# Shaping a nanobody against a carrier domain

The surface our binder is to cover is a mostly helical face of a carrier domain-containing protein from Actinomycetes, where hydrophobic, polar and acidic side chains lie together. All structures and binding effects here are predicted by computer, not measured in a laboratory.

Target sequence: MTTSDIASLTQDDLTAWCRQAVAELLEIPVADVDPAADFDRLGLDSALAVSLLIDIEERYGVDLPPEALFENPTLNAVSAYLHTAIQQQRGQ

Starting nanobody: QVQLVETGGGLVQAGGSLRLSCAASGNIATFNILGWYRQAPGKQRELVAAISSREVPRYADSVQGRFTISRDNAKNAVYLQMNSLTPEDTAVYFCNAILFTRGGRYTYERYWGQGTQVTVSS

Folding the sequences together gives this model.
């Protein structure tokens, strides 16, 4: 994925990808991953959250602080944070 | 080789309080997330409370308002203040730490203490 392609992603694009990534980490169907539910309620513990940060960096080239998923504890919150981080990385 | 050692467990009457401490052999300021888990007999280990390196705490619903997690980098310790204890809080409590490291690839390490028994009698 190119830098230009990443910059054009919407928050909805990010939520969809992150939702799939979480489903794989939890070994549950993506339909069962509620993007508004706290990660704790989904069963995503702190160690799995760090694994998600690794996946995000590999996918989008964004080095989120490790605390980001703990402090932004839903897919909707993480997607908003990530969308902002991607826009900041463009050097605006 | 990080070692975590819990202290402060014991027997307490319902309605009472305990303060758990977790001392680390390494510098706790380097850990991204510090926390407490518990395991009651016949149950899976569950998160009780955790705190980020930015001192943002999170709590399980069952302990919200009764338990307080804190960290003190100067004393190299993390604490769990447990108030209004009930018999349902009886469990072995484990300190937990997560260290994020970057060498050339994104990696993480997770460390556990040996646990301290908390028993709440009615």

Numbering runs sequentially along each chain, without an antibody scheme. Each mutant is built on and compared with the parent, the best design so far. The starting nanobody has no reliably predicted pose, so its contacts are unknown.

## 1. I51Q

Would I51Q, a polar replacement for a hydrophobic residue in the CDR2 loop, disrupt binding? Yes, predicted binding weakens. The pose stays uncertain, so no contact explains why.

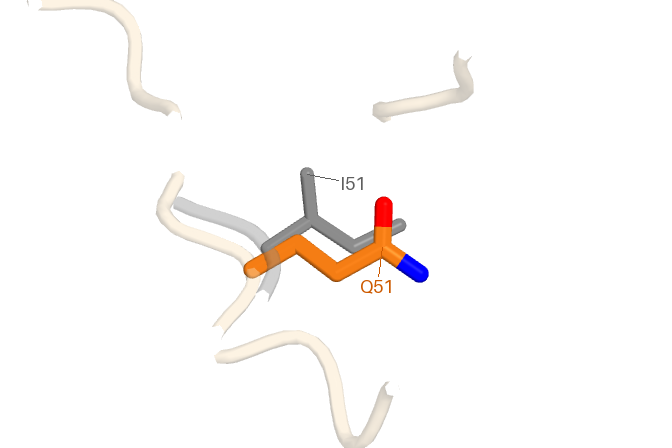
I51Q with the old binder laid onto the new pose, the old side chain gray and the new orange; target residues, blue in close-ups, are too distant to draw. Only one of the repeated predictions is pictured each time, with dashes for its possible hydrogen bonds; the text follows the consensus of the predictions, so the two can differ.

## 2. R58I, R102H, R105Y

These mutations replace arginines in CDR2 (Arg58) and CDR3 (Arg102, Arg105). How does the mutant stack up against the parent? Behind it in predicted binding, and still without a dependable pose. Losing positive charge may hurt against an acidic target, but we cannot separate the mutations.

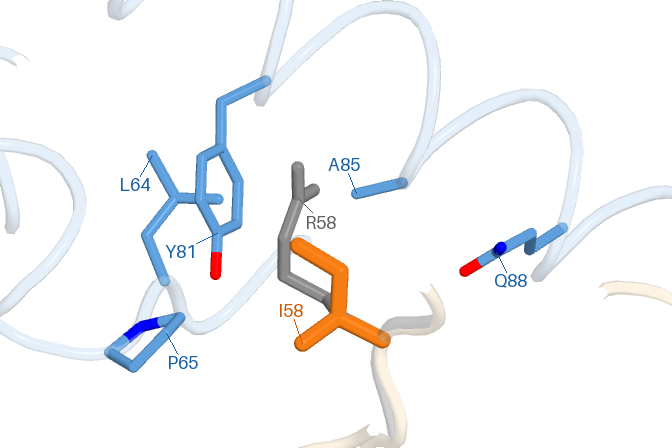
R58I, with the old binder laid onto the new pose, near target Leu64, Pro65 and Tyr81.

## 3. I33W, R54I, Y106A

Here CDR1 gains bulk, CDR2 loses a charge and CDR3 loses a ring. Does this mutant outperform the parent? No, it is predicted to underperform. Its placement is unresolved, and so is the cause.

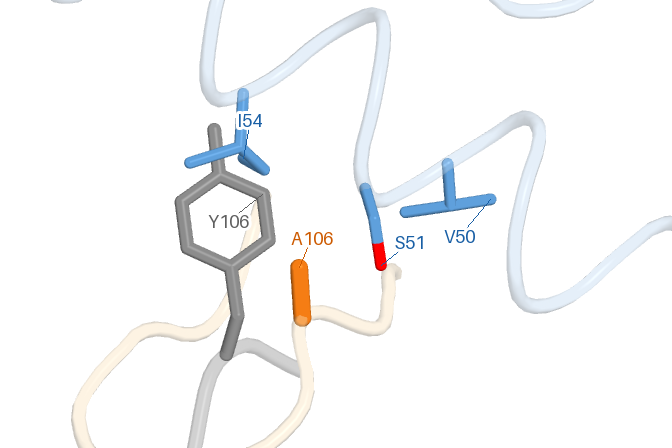
Y106A, with the old binder laid onto the new pose, near target Val50, Ser51 and Ile54.

## 4. A50V

Say we engineer A50V into CDR2, enlarging a small side chain. Gain, loss or no real change? A predicted loss. Space may be tight, though we have no trustworthy pose to check.

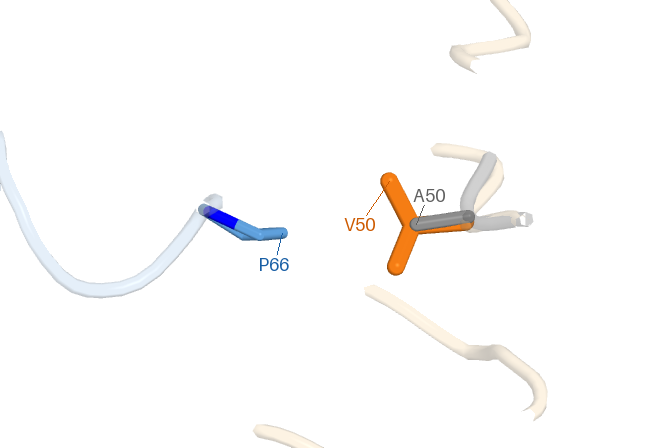
A50V, with the old binder laid onto the new pose, near target Pro66.

## 5. R110Q

Would R110Q, which removes a charge from CDR3, disrupt binding? No, it enhances predicted binding, and this mutant becomes the parent. A credible pose emerges, yet Gln110 makes no steady contact with the target. The effect may be indirect, perhaps through the loop's shape.

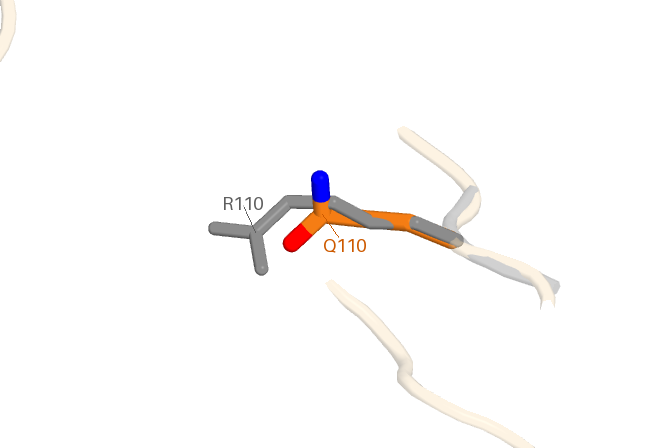
R110Q, with the old binder laid onto the new pose and no target residue near enough to draw.

## 6. Y108E

Tyr108 in CDR3 rests on target Ser46, Ala47 and Val50. How does Y108E compare with the parent? Roughly level in predicted binding, so Tyr108 stays. The glutamate hydrogen-bonds to Ser46, which may offset the lost packing. Elsewhere, binder Asn32 leaves target Glu67, and binder Tyr106 loses its hydrogen bond to target Asp63.

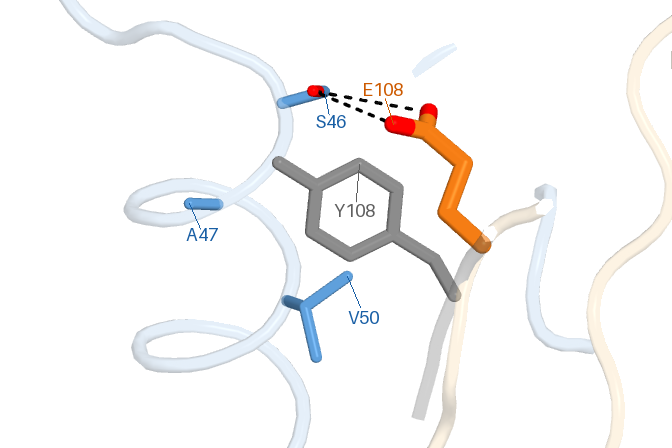
Y108E beside target Ser46, Ala47 and Val50.

## 7. R54K, F100I, Y106R

Arg54 in CDR2 forms a salt bridge with target Glu71. In CDR3, Phe100 lies against target Val50 and Pro66, while Tyr106 touches Leu53, Ile54 and Pro66 and hydrogen-bonds to Asp63 and the Leu64 backbone. Does replacing all three outperform the parent? Yes, in the prediction, and all three mutations carry forward.

Lys54 now rests on Glu67, and Ile100 keeps the phenylalanine's partners. Arg106 retains Ile54 and the backbone bond while adding a salt bridge to Glu57. Binder Ile33 and Ile98 reach target Ser46, and binder Leu47 reaches Asp45, although Asn32 and Ser52 lose their hydrogen bonds to the target. Arginine plausibly suits a spot where hydrophobic surface meets acid, but no mutation can claim the gain alone.

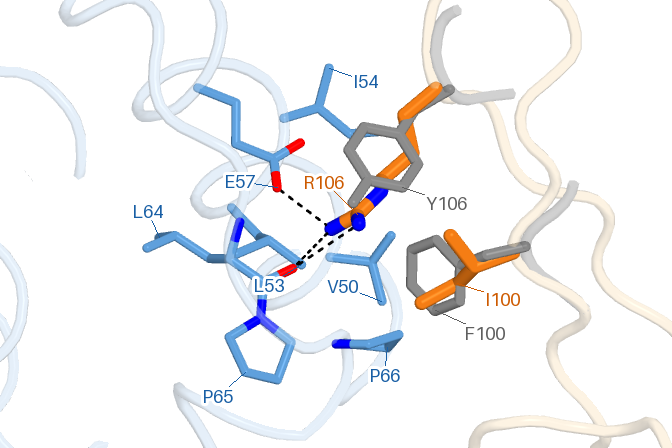
Y106R and F100I, with the old binder laid onto the new pose, near target Val50, Ile54, Glu57 and Pro66.

## 8. N32Y

Asn32 in CDR1 only grazes target Pro66. Say we introduce N32Y: gain, loss or no real change? A predicted loss, so Asn32 stays. The tyrosine settles against target Val50 and Pro66, but binder Leu47 comes off target Asp45. The large ring may nudge the binder out of position.

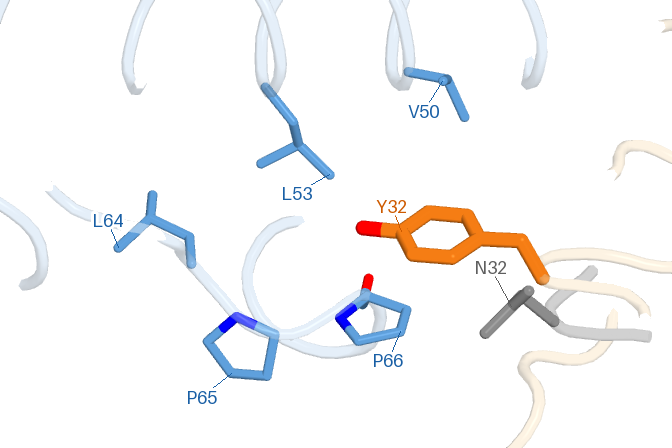
N32Y beside target Val50 and Pro66.

## 9. I98S

Ile98 in CDR3 sits against target Ser46 and Ala47. Would I98S disrupt binding? Yes, predicted binding falls sharply, and the pose becomes unreliable. A small, polar serine probably cannot fill the space that isoleucine occupies.

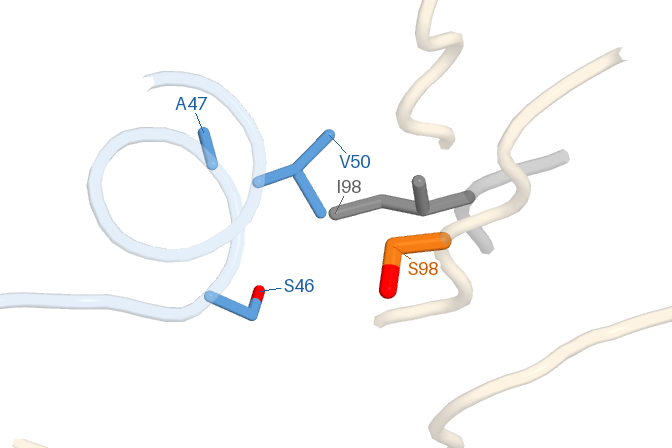
I98S beside target Ser46, Ala47 and Val50.

## 10. I100V

Ile100 in CDR3 covers target Val50 and Pro66. How does I100V stack up? About level in predicted binding, so Ile100 remains. Valine keeps both partners, suggesting that a smaller hydrophobic group suffices. Binder Asn32 and Ser52 regain hydrogen bonds to target Glu67 and Glu71 respectively, while Leu47 loses its contact with Asp45.

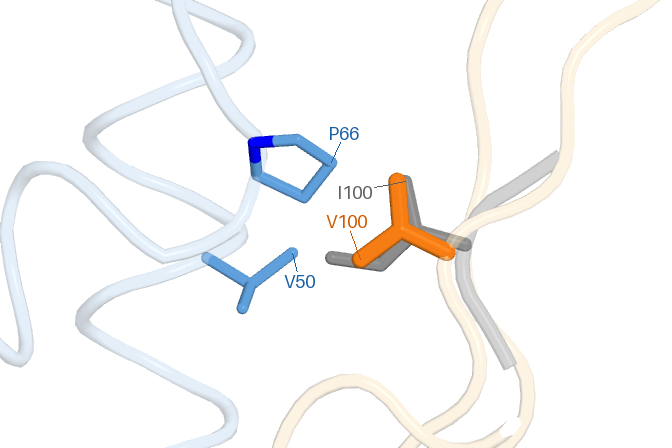
I100V beside target Val50 and Pro66.

## 11. S52R

Ser52 in CDR2 nestles against target Phe70. Does S52R outperform the parent? No, it is predicted to do far worse, with no convincing pose. Despite the nearby acids, arginine is probably too large for this space.

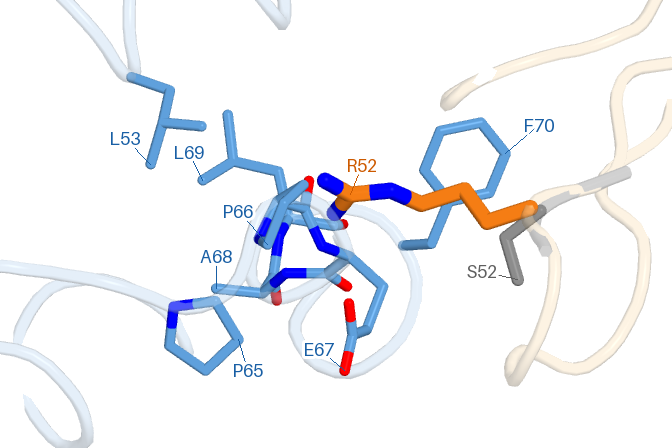
S52R, laid onto the earlier design's pose, near target Pro66, Glu67 and Phe70.

## 12. Y108R

Tyr108 now contacts target Ala47 and Val50. Say we make Y108R: gain, loss or no real change? A large predicted loss, leaving the pose in doubt. An earlier parent tolerated glutamate, so losing the ring is unlikely to be the whole reason. Arginine's length or positive charge may suit this uncharged patch poorly.

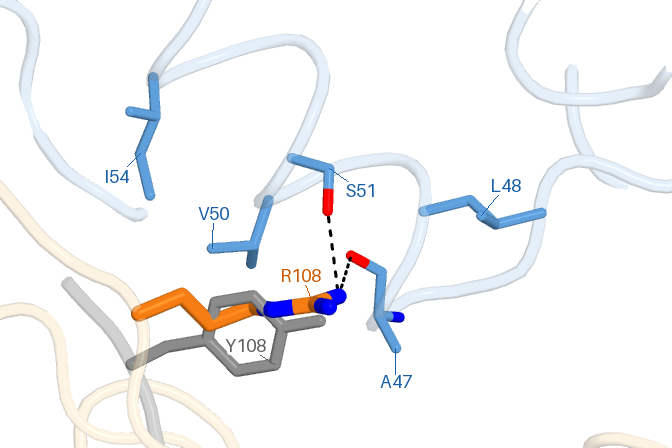
Y108R beside target Ala47, Val50 and Ile54.

## 13. I98L

Would I98L, which keeps a hydrophobic residue at the CDR3 contact with target Ser46 and Ala47, disrupt binding? Yes, severely in the prediction, and no firm pose survives. Leucine matches isoleucine in size but branches farther from the backbone. With serine also faring badly, this site seems to depend on precise shape.

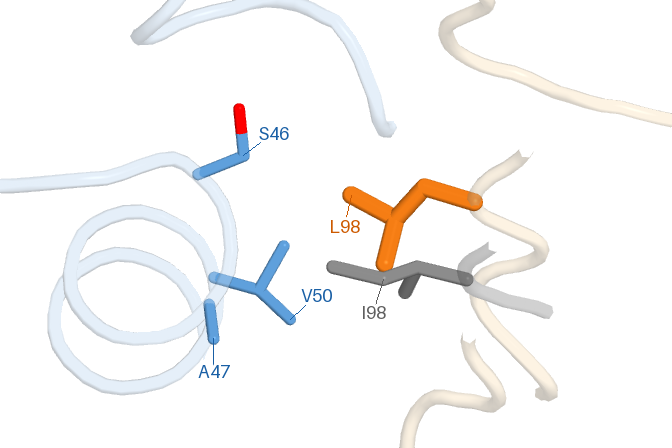
I98L beside target Ser46, Ala47 and Val50.

## 14. K54R, R58N, R102Y

In CDR2, Lys54 touches target Glu67, while Arg58 lies on Phe70 and pairs with Asp40. Arg102 in CDR3 forms salt bridges with target Glu57 and Asp63. How does the triple mutant compare with the parent? Far behind in predicted binding, with its placement unclear. Removing arginines that face acids is a plausible cause, though no single mutation is isolated.

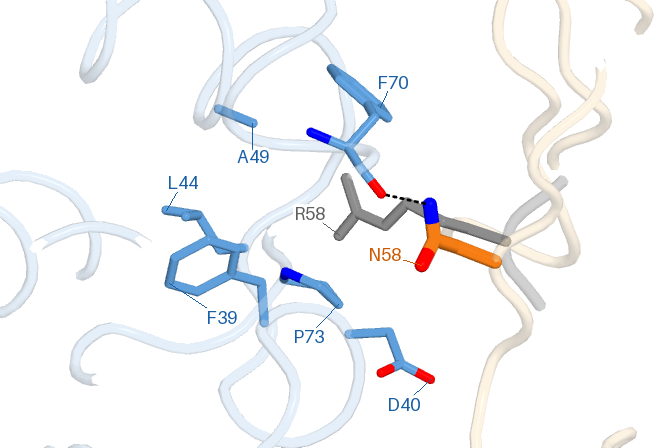
R58N beside target Asp40, Leu44 and Phe70.

## 15. N32D

Asn32 in CDR1 still just brushes target Pro66. Does N32D outperform the parent? Yes, by a wide predicted margin, and it becomes the new parent.

Asp32 itself hardly touches Pro66. Around it, binder Ile33 gains contact with Pro66, Ser52 hydrogen-bonds to target Glu67, and Val56 leans on that glutamate. Binder Arg58 and Arg106 lose their salt bridges to Asp40 and Glu57 respectively, and Arg106 loses its bond to the Leu64 backbone. Unlike tyrosine, aspartate adds no bulk, and it may help reseat the loops, but its own contacts do not explain the gain.

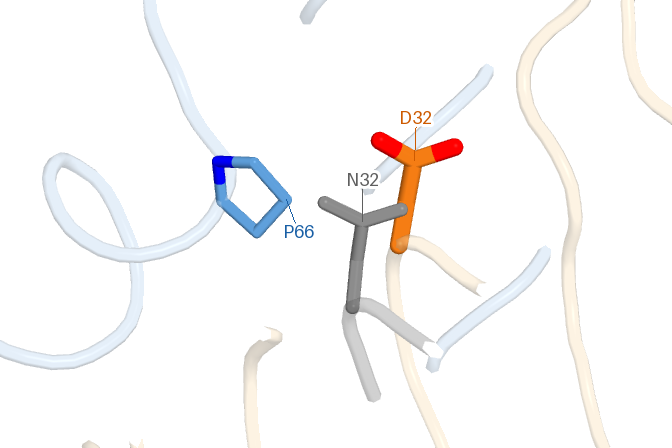
N32D beside target Pro66.

## 16. T107S

Thr107 in CDR3 skims target Ile54. Say we engineer T107S: gain, loss or no real change? No real predicted change, so Thr107 stays. Serine skims Ile54 too, suggesting that the methyl group matters little. Binder Arg105 loses its salt bridge to target Glu58 at no evident cost.

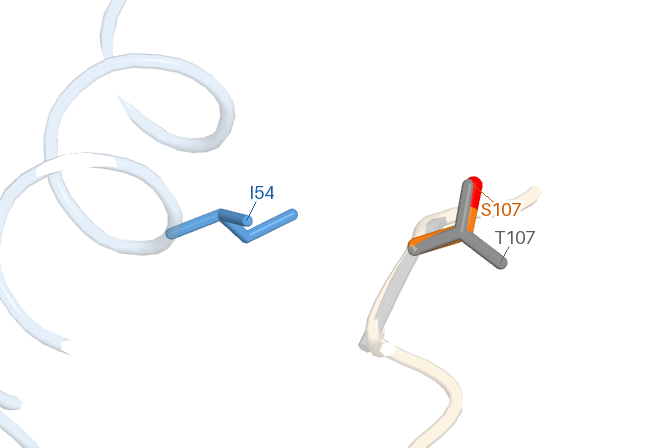
T107S beside target Ile54.

## What this target wants

The best design carries N32D, R54K, F100I, Y106R and R110Q. It is predicted to bind far better than the start, through a confidently modelled interface.

Final nanobody: QVQLVETGGGLVQAGGSLRLSCAASGNIATFDILGWYRQAPGKQRELVAAISSKEVPRYADSVQGRFTISRDNAKNAVYLQMNSLTPEDTAVYFCNAILITRGGRRTYEQYWGQGTQVTVSS

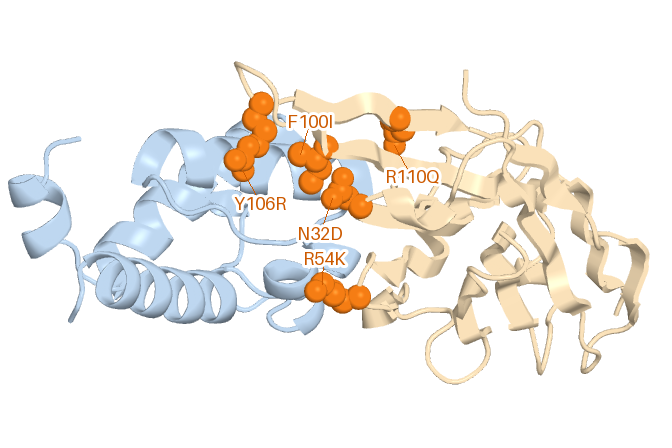
The final complex, target pale blue and binder pale orange, with side chains that differ from the start as orange spheres.

The predictions favor close hydrophobic packing around target Ser46, Ala47 and Val50. The binder supplies isoleucine at 98, where neither serine nor leucine substitutes, isoleucine or valine at 100, and tyrosine at 108. Target Phe70 is covered by binder Ile33, Ala50, Ser52, Val56 and Arg58, with small side chains favored at 50 and 52.

At the acidic rim, binder Arg102 and Arg106 pair with target Asp63, and Arg105 with Glu58, while Ser52 and the Lys54 backbone hydrogen-bond to Glu67. In the framework, Tyr37 and Leu47 rest on target Asp45.

The predictions also favor aspartate at binder position 32 and glutamine at 110, though neither makes much contact. They argue against tyrosine at 32, arginine at 52 or 108, and replacing several target-facing arginines together. On this acidic surface, positive charge appears useful only where it fits.